# Reading a minibinder's interface with the lactose phosphotransferase system repressor

The target, a bacterial lactose phosphotransferase system repressor: MSPDEVPTGSAELLNPQARQERIRDRVLELGSARIEDLARELGVSVMTIHRDLDRLADEGWLRKTRGAATAQQSVLFESNVRYRTTQQGDAKKALAGAALEHIDRGQAILLDDSTTSLALARALPESGPLTVITNFLAIVNALAGRPGIELISLGGSYDPHYDAFQGMATCDHIKPLRADTVFISTSAVADGHCYHQSQEAILVKRALLEAAQRRILLVDHTKFRKRALHRVAPLSDFDLVIVDDRISRAELEALREDGVTVQVAALRPGPPES

The starting minibinder: SKKIEELKMRTKALKNLEGEDIYILGVEILREGDKQPELYSYTFEVLQDMLDIMKEVLKMYEKSQRQ

Folding the sequences together gives this model.
Amino acid sequence: MSPDEVPTGSAELLNPQARQERIRDRVLELGSARIEDLARELGVSVMTIHRDLDRLADEGWLRKTRGAATAQQSVLFESNVRYRTTQQGDAKKALAGAALEHIDRGQAILLDDSTTSLALARALPESGPLTVITNFLAIVNALAGRPGIELISLGGSYDPHYDAFQGMATCDHIKPLRADTVFISTSAVADGHCYHQSQEAILVKRALLEAAQRRILLVDHTKFRKRALHRVAPLSDFDLVIVDDRISRAELEALREDGVTVQVAALRPGPPES
Amino acid sequence: SKKIEELKMRTKALKNLEGEDIYILGVEILREGDKQPELYSYTFEVLQDMLDIMKEVLKMYEKSQRQ
């Protein structure tokens, strides 16, 4: 259930399960939230928030600290789209900005199910025209009804963990498409390859890559320090890899030594060269 | 660091779907002896932050000169 579908106001006071889900989602969104702020926001007593947090902590979603609730950072939790949306917001904004240099009016672009692609979708030019093709429900919701955007939603089996459509039908829908550019992200980069946790998502990501003339990988610096189980593609399949400027010198040089075309999106001043 | 042989810059200005004005500077630097350029991208907000930080660093340096 997306946050946009949760009722606000008095209906949530009569349904403890819905209230608890809203608290969980809010803590995951913020990373940490003060109990008094949660009580004020939801219009319930501090005692009610404590009881809800005790249940959520018992279920492994968060932990209580002095006056606050903090999201648990497990491997399973890190894969959740709601958690990933709250991570590296500055980096995703920088990557989206750099990606805009590679989008021109009148083009068709493919966007995958990554929260980095969502950041790009939200940054797209108002004036269009653009055709945007995606399997990510969050991007469909962000772009639906926007003037200047021709939106093509790739359907299929909905996976709520990724908030995305996947499966054979999704891949079959992609196969006849010819887009100008595809933007994807993945969970990890190592050894000249990009990696992802979900095999079903990888099948769609590979289909998307095959349907575009130009291939651009968007990955923040943390992806070089993570591991993921499944190989998606060699970096040589991409015409450009965009990274943020928190990538280490060693990581950047390794990419260049492998012949990867890399663009660095600045989100803070870099050190002086010496 | 190696001497810069070529510097190319491109700008892009647009208004995004949320109504925000976005200004982007793309920079391509080719250094002496290198076969590949370094590619960078900045938003105006990042450039302004860099400038503000440099101003503070210069203030701290001037203070340390005991004048």

The binder's first strand and the following loop lie against target Leu100, Asp104 and the stretch from Ala123 to Glu126. Its second strand faces the target helix bearing Gly97 and Glu101. Its third strand forms backbone hydrogen bonds with target Val264 and Ala266, and its helix meets the target's proline-rich tail. The binder has 67 residues, so every higher residue number belongs to the target.

All structures and binding outcomes here are computed, and experiments might show something different. Each variant is compared with the reference, the best design so far, which is initially the starting sequence.

## I53N

Ile53, in the binder's helix, rests against target Pro269. Is predicted binding tighter, looser or the same with I53N?

About the same. Asn53 hydrogen-bonds to the backbone of target Gly270 and touches Pro272, apparently an even trade for the old nonpolar contact. The edit is not kept.

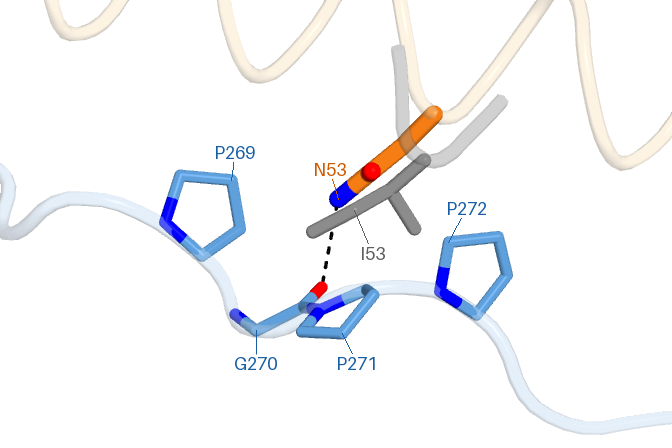
I53N near target Pro269 to Pro272, with the old side chain gray, the new one orange and target residues blue. Here and below, any dashes link polar atoms that lie close in one sampled model; the text goes by what most predictions agree on, which may be fewer bonds.

## S1Y+I24Y

Binder Ser1 has no lasting target contact, while second-strand Ile24 sits against target Gly97, Leu100 and Glu101. How would you characterise binding after S1Y+I24Y?

Severely impaired, in the prediction. The variant cannot be placed reliably on the target, so its contacts are unknown. Tyrosine may be too bulky beside the target helix, but this pair cannot separate the two edits.

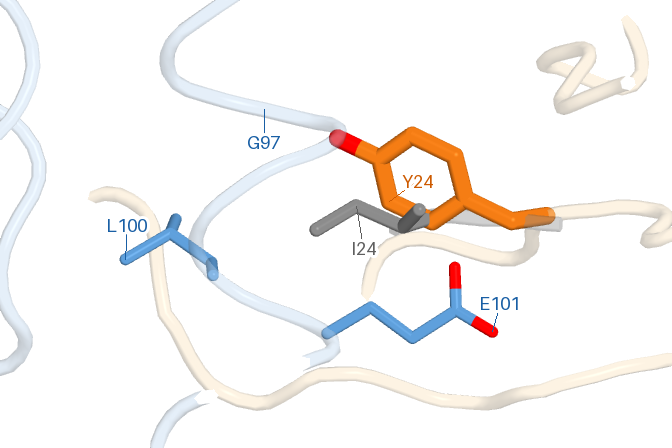
I24Y beside target Gly97, Leu100 and Glu101.

## L14F+I53Q

Leu14, on the binder's first strand, touches target Leu100 and Pro125, and Ile53 touches Pro269. Does L14F+I53Q retain, exceed or fall short of the reference's predicted binding?

It retains it. Phe14 and Gln53 meet the same partners as their predecessors, which may explain why little changes. The starting design remains the reference.

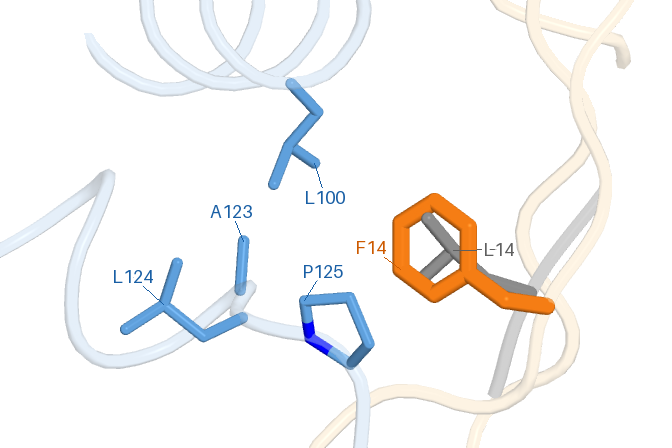
L14F with target Leu100, Ala123, Leu124 and Pro125.

## V46N

Val46, in a binder loop, lies against target Ala266 and Leu267. What does V46N do to binding?

It greatly strengthens predicted binding, and this variant becomes the reference. Asn46 itself makes no stable target contact, so local interactions do not explain the gain.

Elsewhere, binder Arg10 gains a salt bridge with target Glu101, and binder Ile29 and Tyr40 reach Pro272. Binder Leu14 leaves Leu100, and Ile24 leaves Gly97 and Glu101. A polar loop residue may let the binder settle differently against the target's helix and tail.

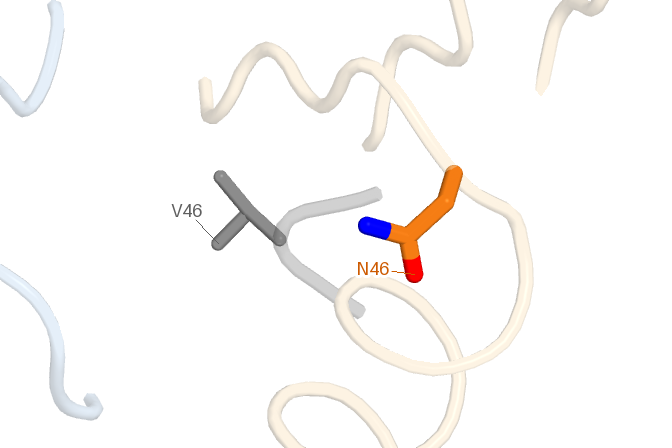
V46N, with the old binder laid onto the new pose and no target residue close enough to draw.

## K15R

First-strand Lys15 touches target Glu126, and their backbones share a hydrogen bond. Does K15R raise, lower or preserve predicted binding?

It preserves it, and the reference stands. Arg15 keeps both interactions, as seems reasonable when the charge is conserved and the hydrogen bond uses only main-chain atoms.

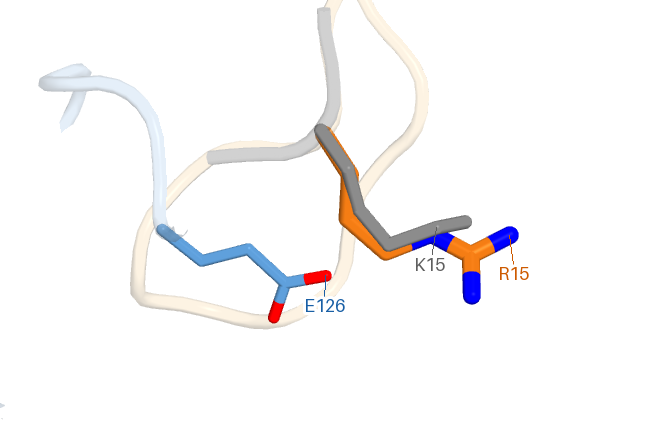
K15R next to target Glu126.

## L17Q+S41M

Binder loop residue Leu17 touches target Leu124, Glu126 and Arg146, and its backbone hydrogen-bonds to Leu124 and Arg146. Third-strand Ser41 touches Ala98 and Gln263 while pairing with the backbone of Val264 and Ala266. Does L17Q+S41M reduce the binder's hold?

Yes, the predicted hold is sharply reduced. Gln17 bonds to the Pro125 backbone and still touches Arg146, but loses leucine's other interactions. Met41 keeps serine's contacts and adds Glu101. Lost loop anchoring, crowding at position 41, or both could be responsible.

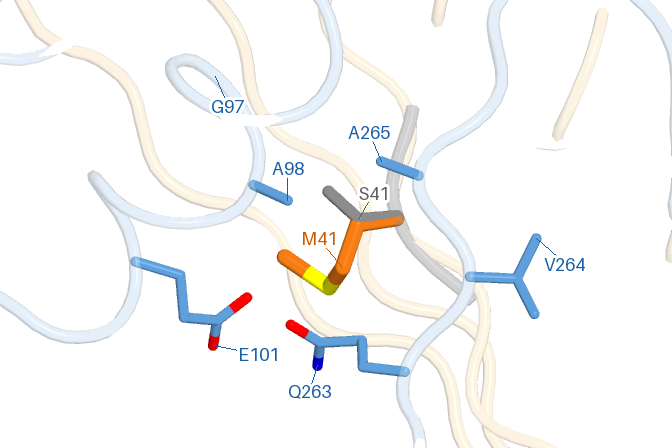
S41M among target Gly97, Ala98, Glu101 and Gln263 to Ala265.

## L14F

In the current reference, binder Leu14 touches only target Pro125. What is your verdict on L14F: tighter, looser or the same?

The same, by prediction. The larger Phe14 spans Leu100 and Pro125, and binder Lys12 gains contact with Glu101. The added contact seems to be worth little here, and the edit is not kept.

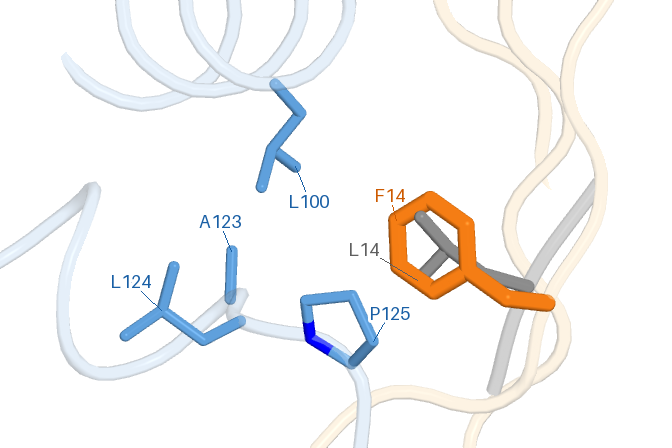
L14F facing target Leu100 and Ala123 to Pro125.

## N16S

Asn16, at the end of the binder's first strand, leans on target Ala123. How would you describe binding after N16S?

Essentially unchanged in the model, so Asn16 stays. Ser16 still meets Ala123, suggesting that either small polar residue serves. Binder Leu17 adds contacts with Pro125 and Ile149, and Ile22 with Ala123, without clear benefit.

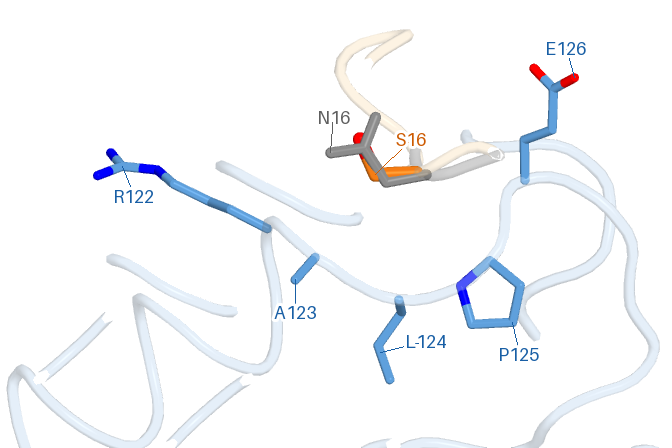
N16S alongside target Arg122 to Glu126.

## L17Q+Y40A

Binder Leu17 nestles against target Leu124, Glu126 and Arg146, while third-strand Tyr40 contacts Val264 and Pro272. Does L17Q+Y40A match, exceed or fall short of the reference?

Its predicted binding falls short. Gln17 hydrogen-bonds to the backbones of Leu124 and Pro125, but the loop's own backbone bonds disappear. Ala40 only grazes Gln263 and Val264 and does not reach Pro272. Both edits remove nonpolar surface, so either could account for the loss.

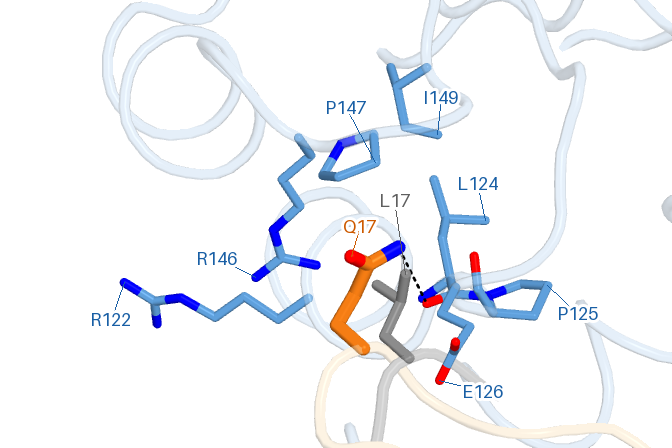
L17Q with target residues including Leu124, Pro125, Glu126 and Arg146.

## M60I

Met60, in the binder's helix, touches target Pro272. What does M60I do to binding?

Nothing notable; predicted binding holds steady, and Met60 stays. Ile60 meets both Pro271 and Pro272, and binder Phe44 reaches Pro269. Either hydrophobic side chain seems adequate against these proline rings.

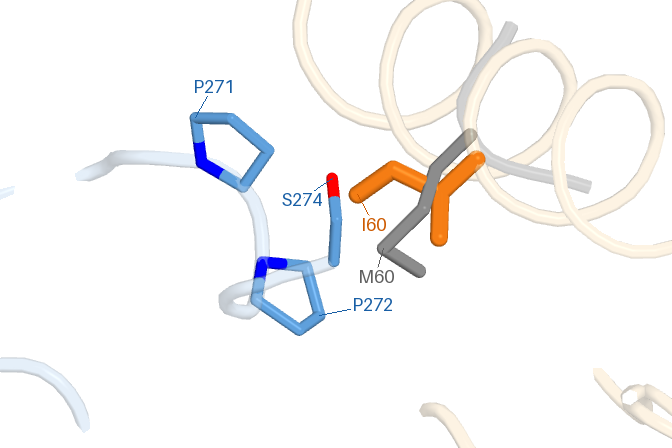
M60I near target Pro271, Pro272 and Ser274.

## E18D

Binder loop residue Glu18 forms a salt bridge with target Arg146. Is E18D expected to raise, lower or preserve binding?

To preserve it, leaving the reference in place. Asp18 keeps the salt bridge, probably because a flexible arginine can accommodate the shorter acid.

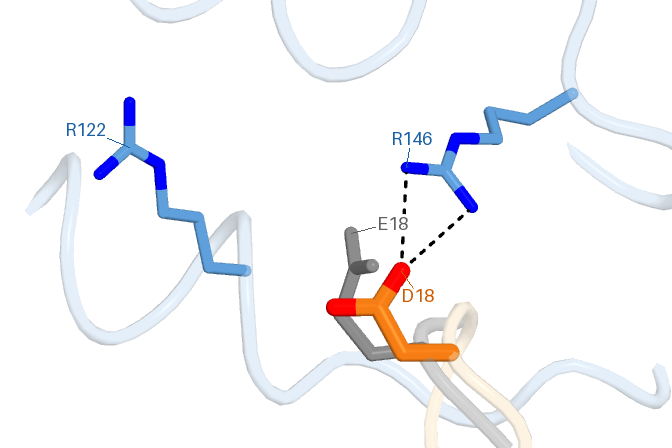
E18D with target Arg122 and Arg146.

## K12W+S41A

First-strand Lys12 hydrogen-bonds to the backbones of target Leu100 and Ile103 and forms a salt bridge with Asp104. Binder Ser41 sits against Ala98 and Gln263. Does K12W+S41A lessen the binder's grip?

Yes, the modelled grip is weaker. Trp12 lies against Glu101 but loses lysine's polar interactions, whereas Ala41 keeps serine's contacts, including the backbone pairing. This points toward position 12, although neither edit is isolated.

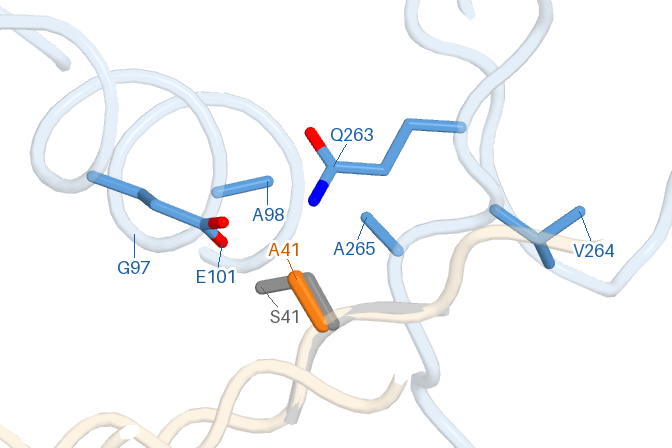
S41A among target Gly97, Ala98, Glu101 and Gln263 to Ala265.

## I24Y

In the current reference, binder Ile24 contacts only target Leu100. Is predicted binding tighter, looser or the same with I24Y?

Far looser. Tyr24 merely brushes Gly97 and Glu101. Binder Lys12 also loses its hydrogen bonds to Leu100 and Ile103, and Leu14 leaves Pro125. The large ring probably fits poorly against the helix and displaces the neighbouring strand. This edit alone could explain the S1Y+I24Y result.

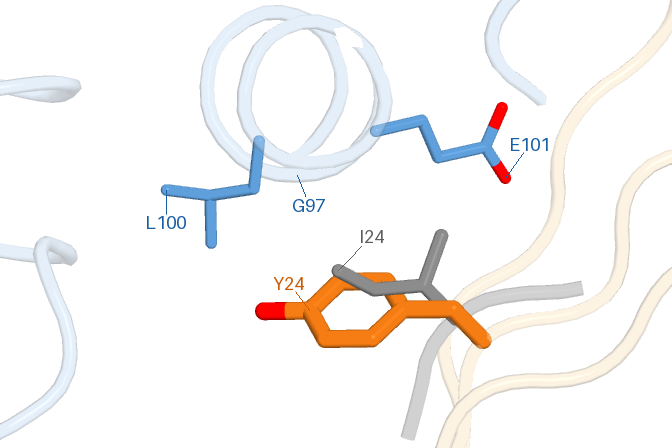
I24Y with target Gly97, Leu100 and Glu101.

## L14F+I53N

Binder Leu14 touches target Pro125, and Ile53 now rests on Gly270. How would you characterise binding after L14F+I53N?

Improved, in the prediction, and both edits join V46N in the new reference. Phe14 bridges Leu100 and Pro125, Asn53 adds a hydrogen bond to the Gly270 backbone, and binder Met60 gains contact with Pro271.

L14F alone is neutral on the same background, and I53N alone is neutral on the starting design. Small benefits may add up, or Asn53 may help only once V46N is present.

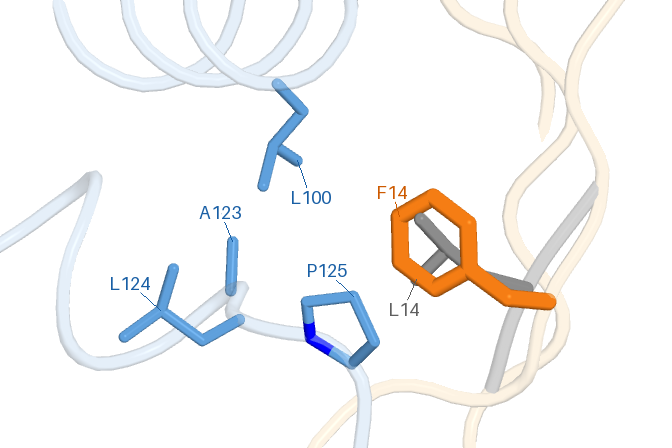
L14F beside target Leu100, Ala123, Leu124 and Pro125.

## L39N+S41H

On the binder's third strand, Leu39 lies against target Val262 and Gln263, and Ser41 against Ala98 and Gln263. Does L39N+S41H retain, exceed or fall short of the reference's predicted binding?

It falls far short, although the backbone pairing survives. Asn39 loses Val262, His41 adds hydrogen bonds to the backbones of Gly97 and Ala98, and binder Lys12 loses its salt bridge with Asp104. Lost hydrophobic contact or a ring wedged beside the helix may outweigh the new bonds.

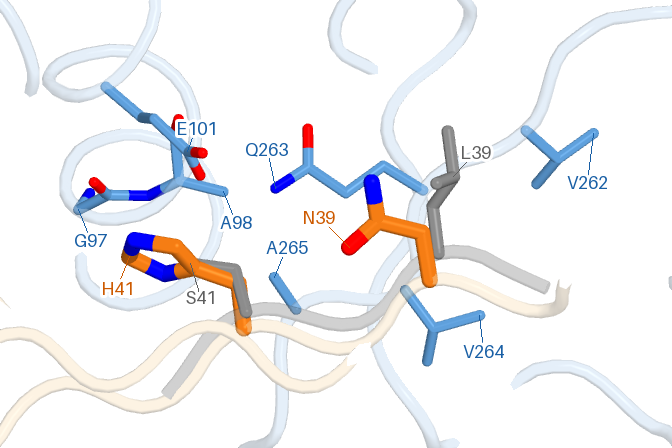
L39N+S41H with target Gly97, Ala98, Glu101 and Val262 to Ala265.

## K12V+P37E

Binder Lys12 engages target Asp104 and the backbones of Leu100 and Ile103, while loop residue Pro37 has no persistent target contact. What does K12V+P37E do to binding?

It weakens predicted binding. Neither new residue holds onto the target, and new contacts from binder Ile24 and Ser41 to Glu101 do not compensate. Losing lysine's long, charged side chain is the likelier cause, though replacing proline could also loosen the loop.

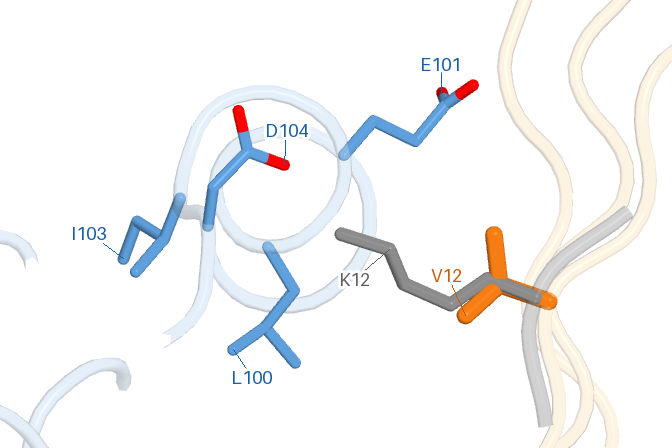
K12V near target Leu100, Glu101, Ile103 and Asp104.

## F14L+I22L

Binder Phe14 touches target Leu100 and Pro125, while second-strand Ile22 has no regular partner on the target. Does F14L+I22L raise, lower or preserve predicted binding?

It preserves it, and the reference stands. Leu14 keeps only Pro125, Leu22 skims Leu100 and Ala123, binder Ser1 gains a hydrogen bond to Ser274, and Lys12 loses its salt bridge. Phenylalanine seems dispensable here, unless Leu22 partly makes up for it.

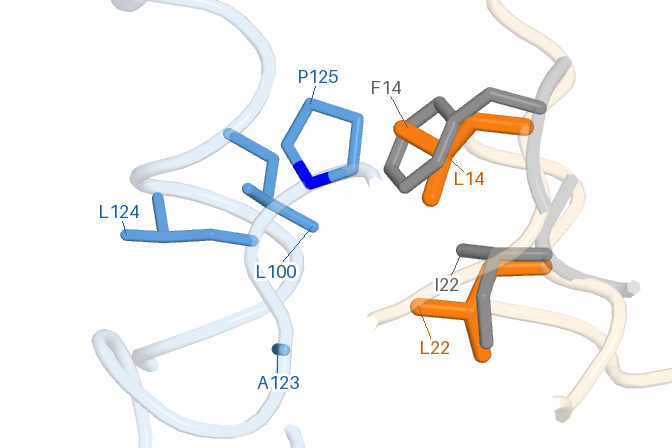
F14L+I22L facing target Leu100 and Ala123 to Pro125.

## What this target wants from a binder

The best design carries L14F+V46N+I53N and is predicted to bind far better than the start.

Its sequence: SKKIEELKMRTKAFKNLEGEDIYILGVEILREGDKQPELYSYTFENLQDMLDNMKEVLKMYEKSQRQ

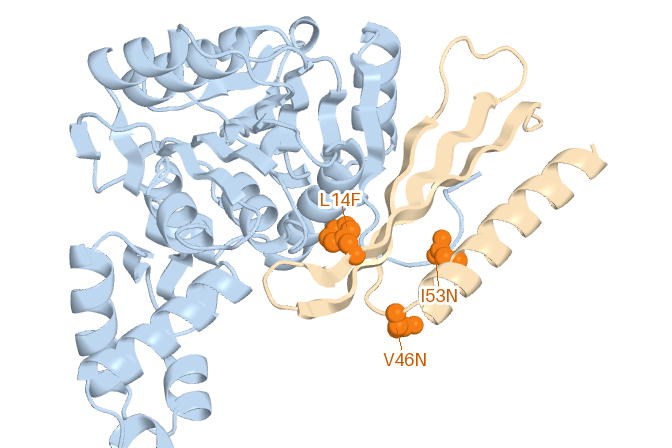
The whole final complex, with the target pale blue, the binder pale orange and the side chains changed by L14F+V46N+I53N as orange spheres.

The predictions favor a binder that pairs its backbone with target Leu124 and Glu126 on one side and with Val264 and Ala266 on the other. Between them, they favor binder Lys12 reaching the backbone at the end of the target helix, and a compact hydrophobic Ile24 against Leu100. They also support keeping nonpolar bulk at binder Leu17, Leu39 and Tyr40 and a small residue at position 41, although the evidence for these and for Lys12 comes from paired edits.

Asparagine at binder position 46 gives the largest predicted gain without a lasting contact of its own. Phe14 against target Leu100 and Pro125, together with Asn53 bonding to the tail's backbone, adds more. Conservative edits at binder positions 15, 16, 18 and 60 make little difference.

The clearest thing to avoid is tyrosine at position 24. Variants that replace Lys12, put polar residues at 17 or 39, trim Tyr40 or enlarge residue 41 are also predicted to bind less well, even when they gain new hydrogen bonds.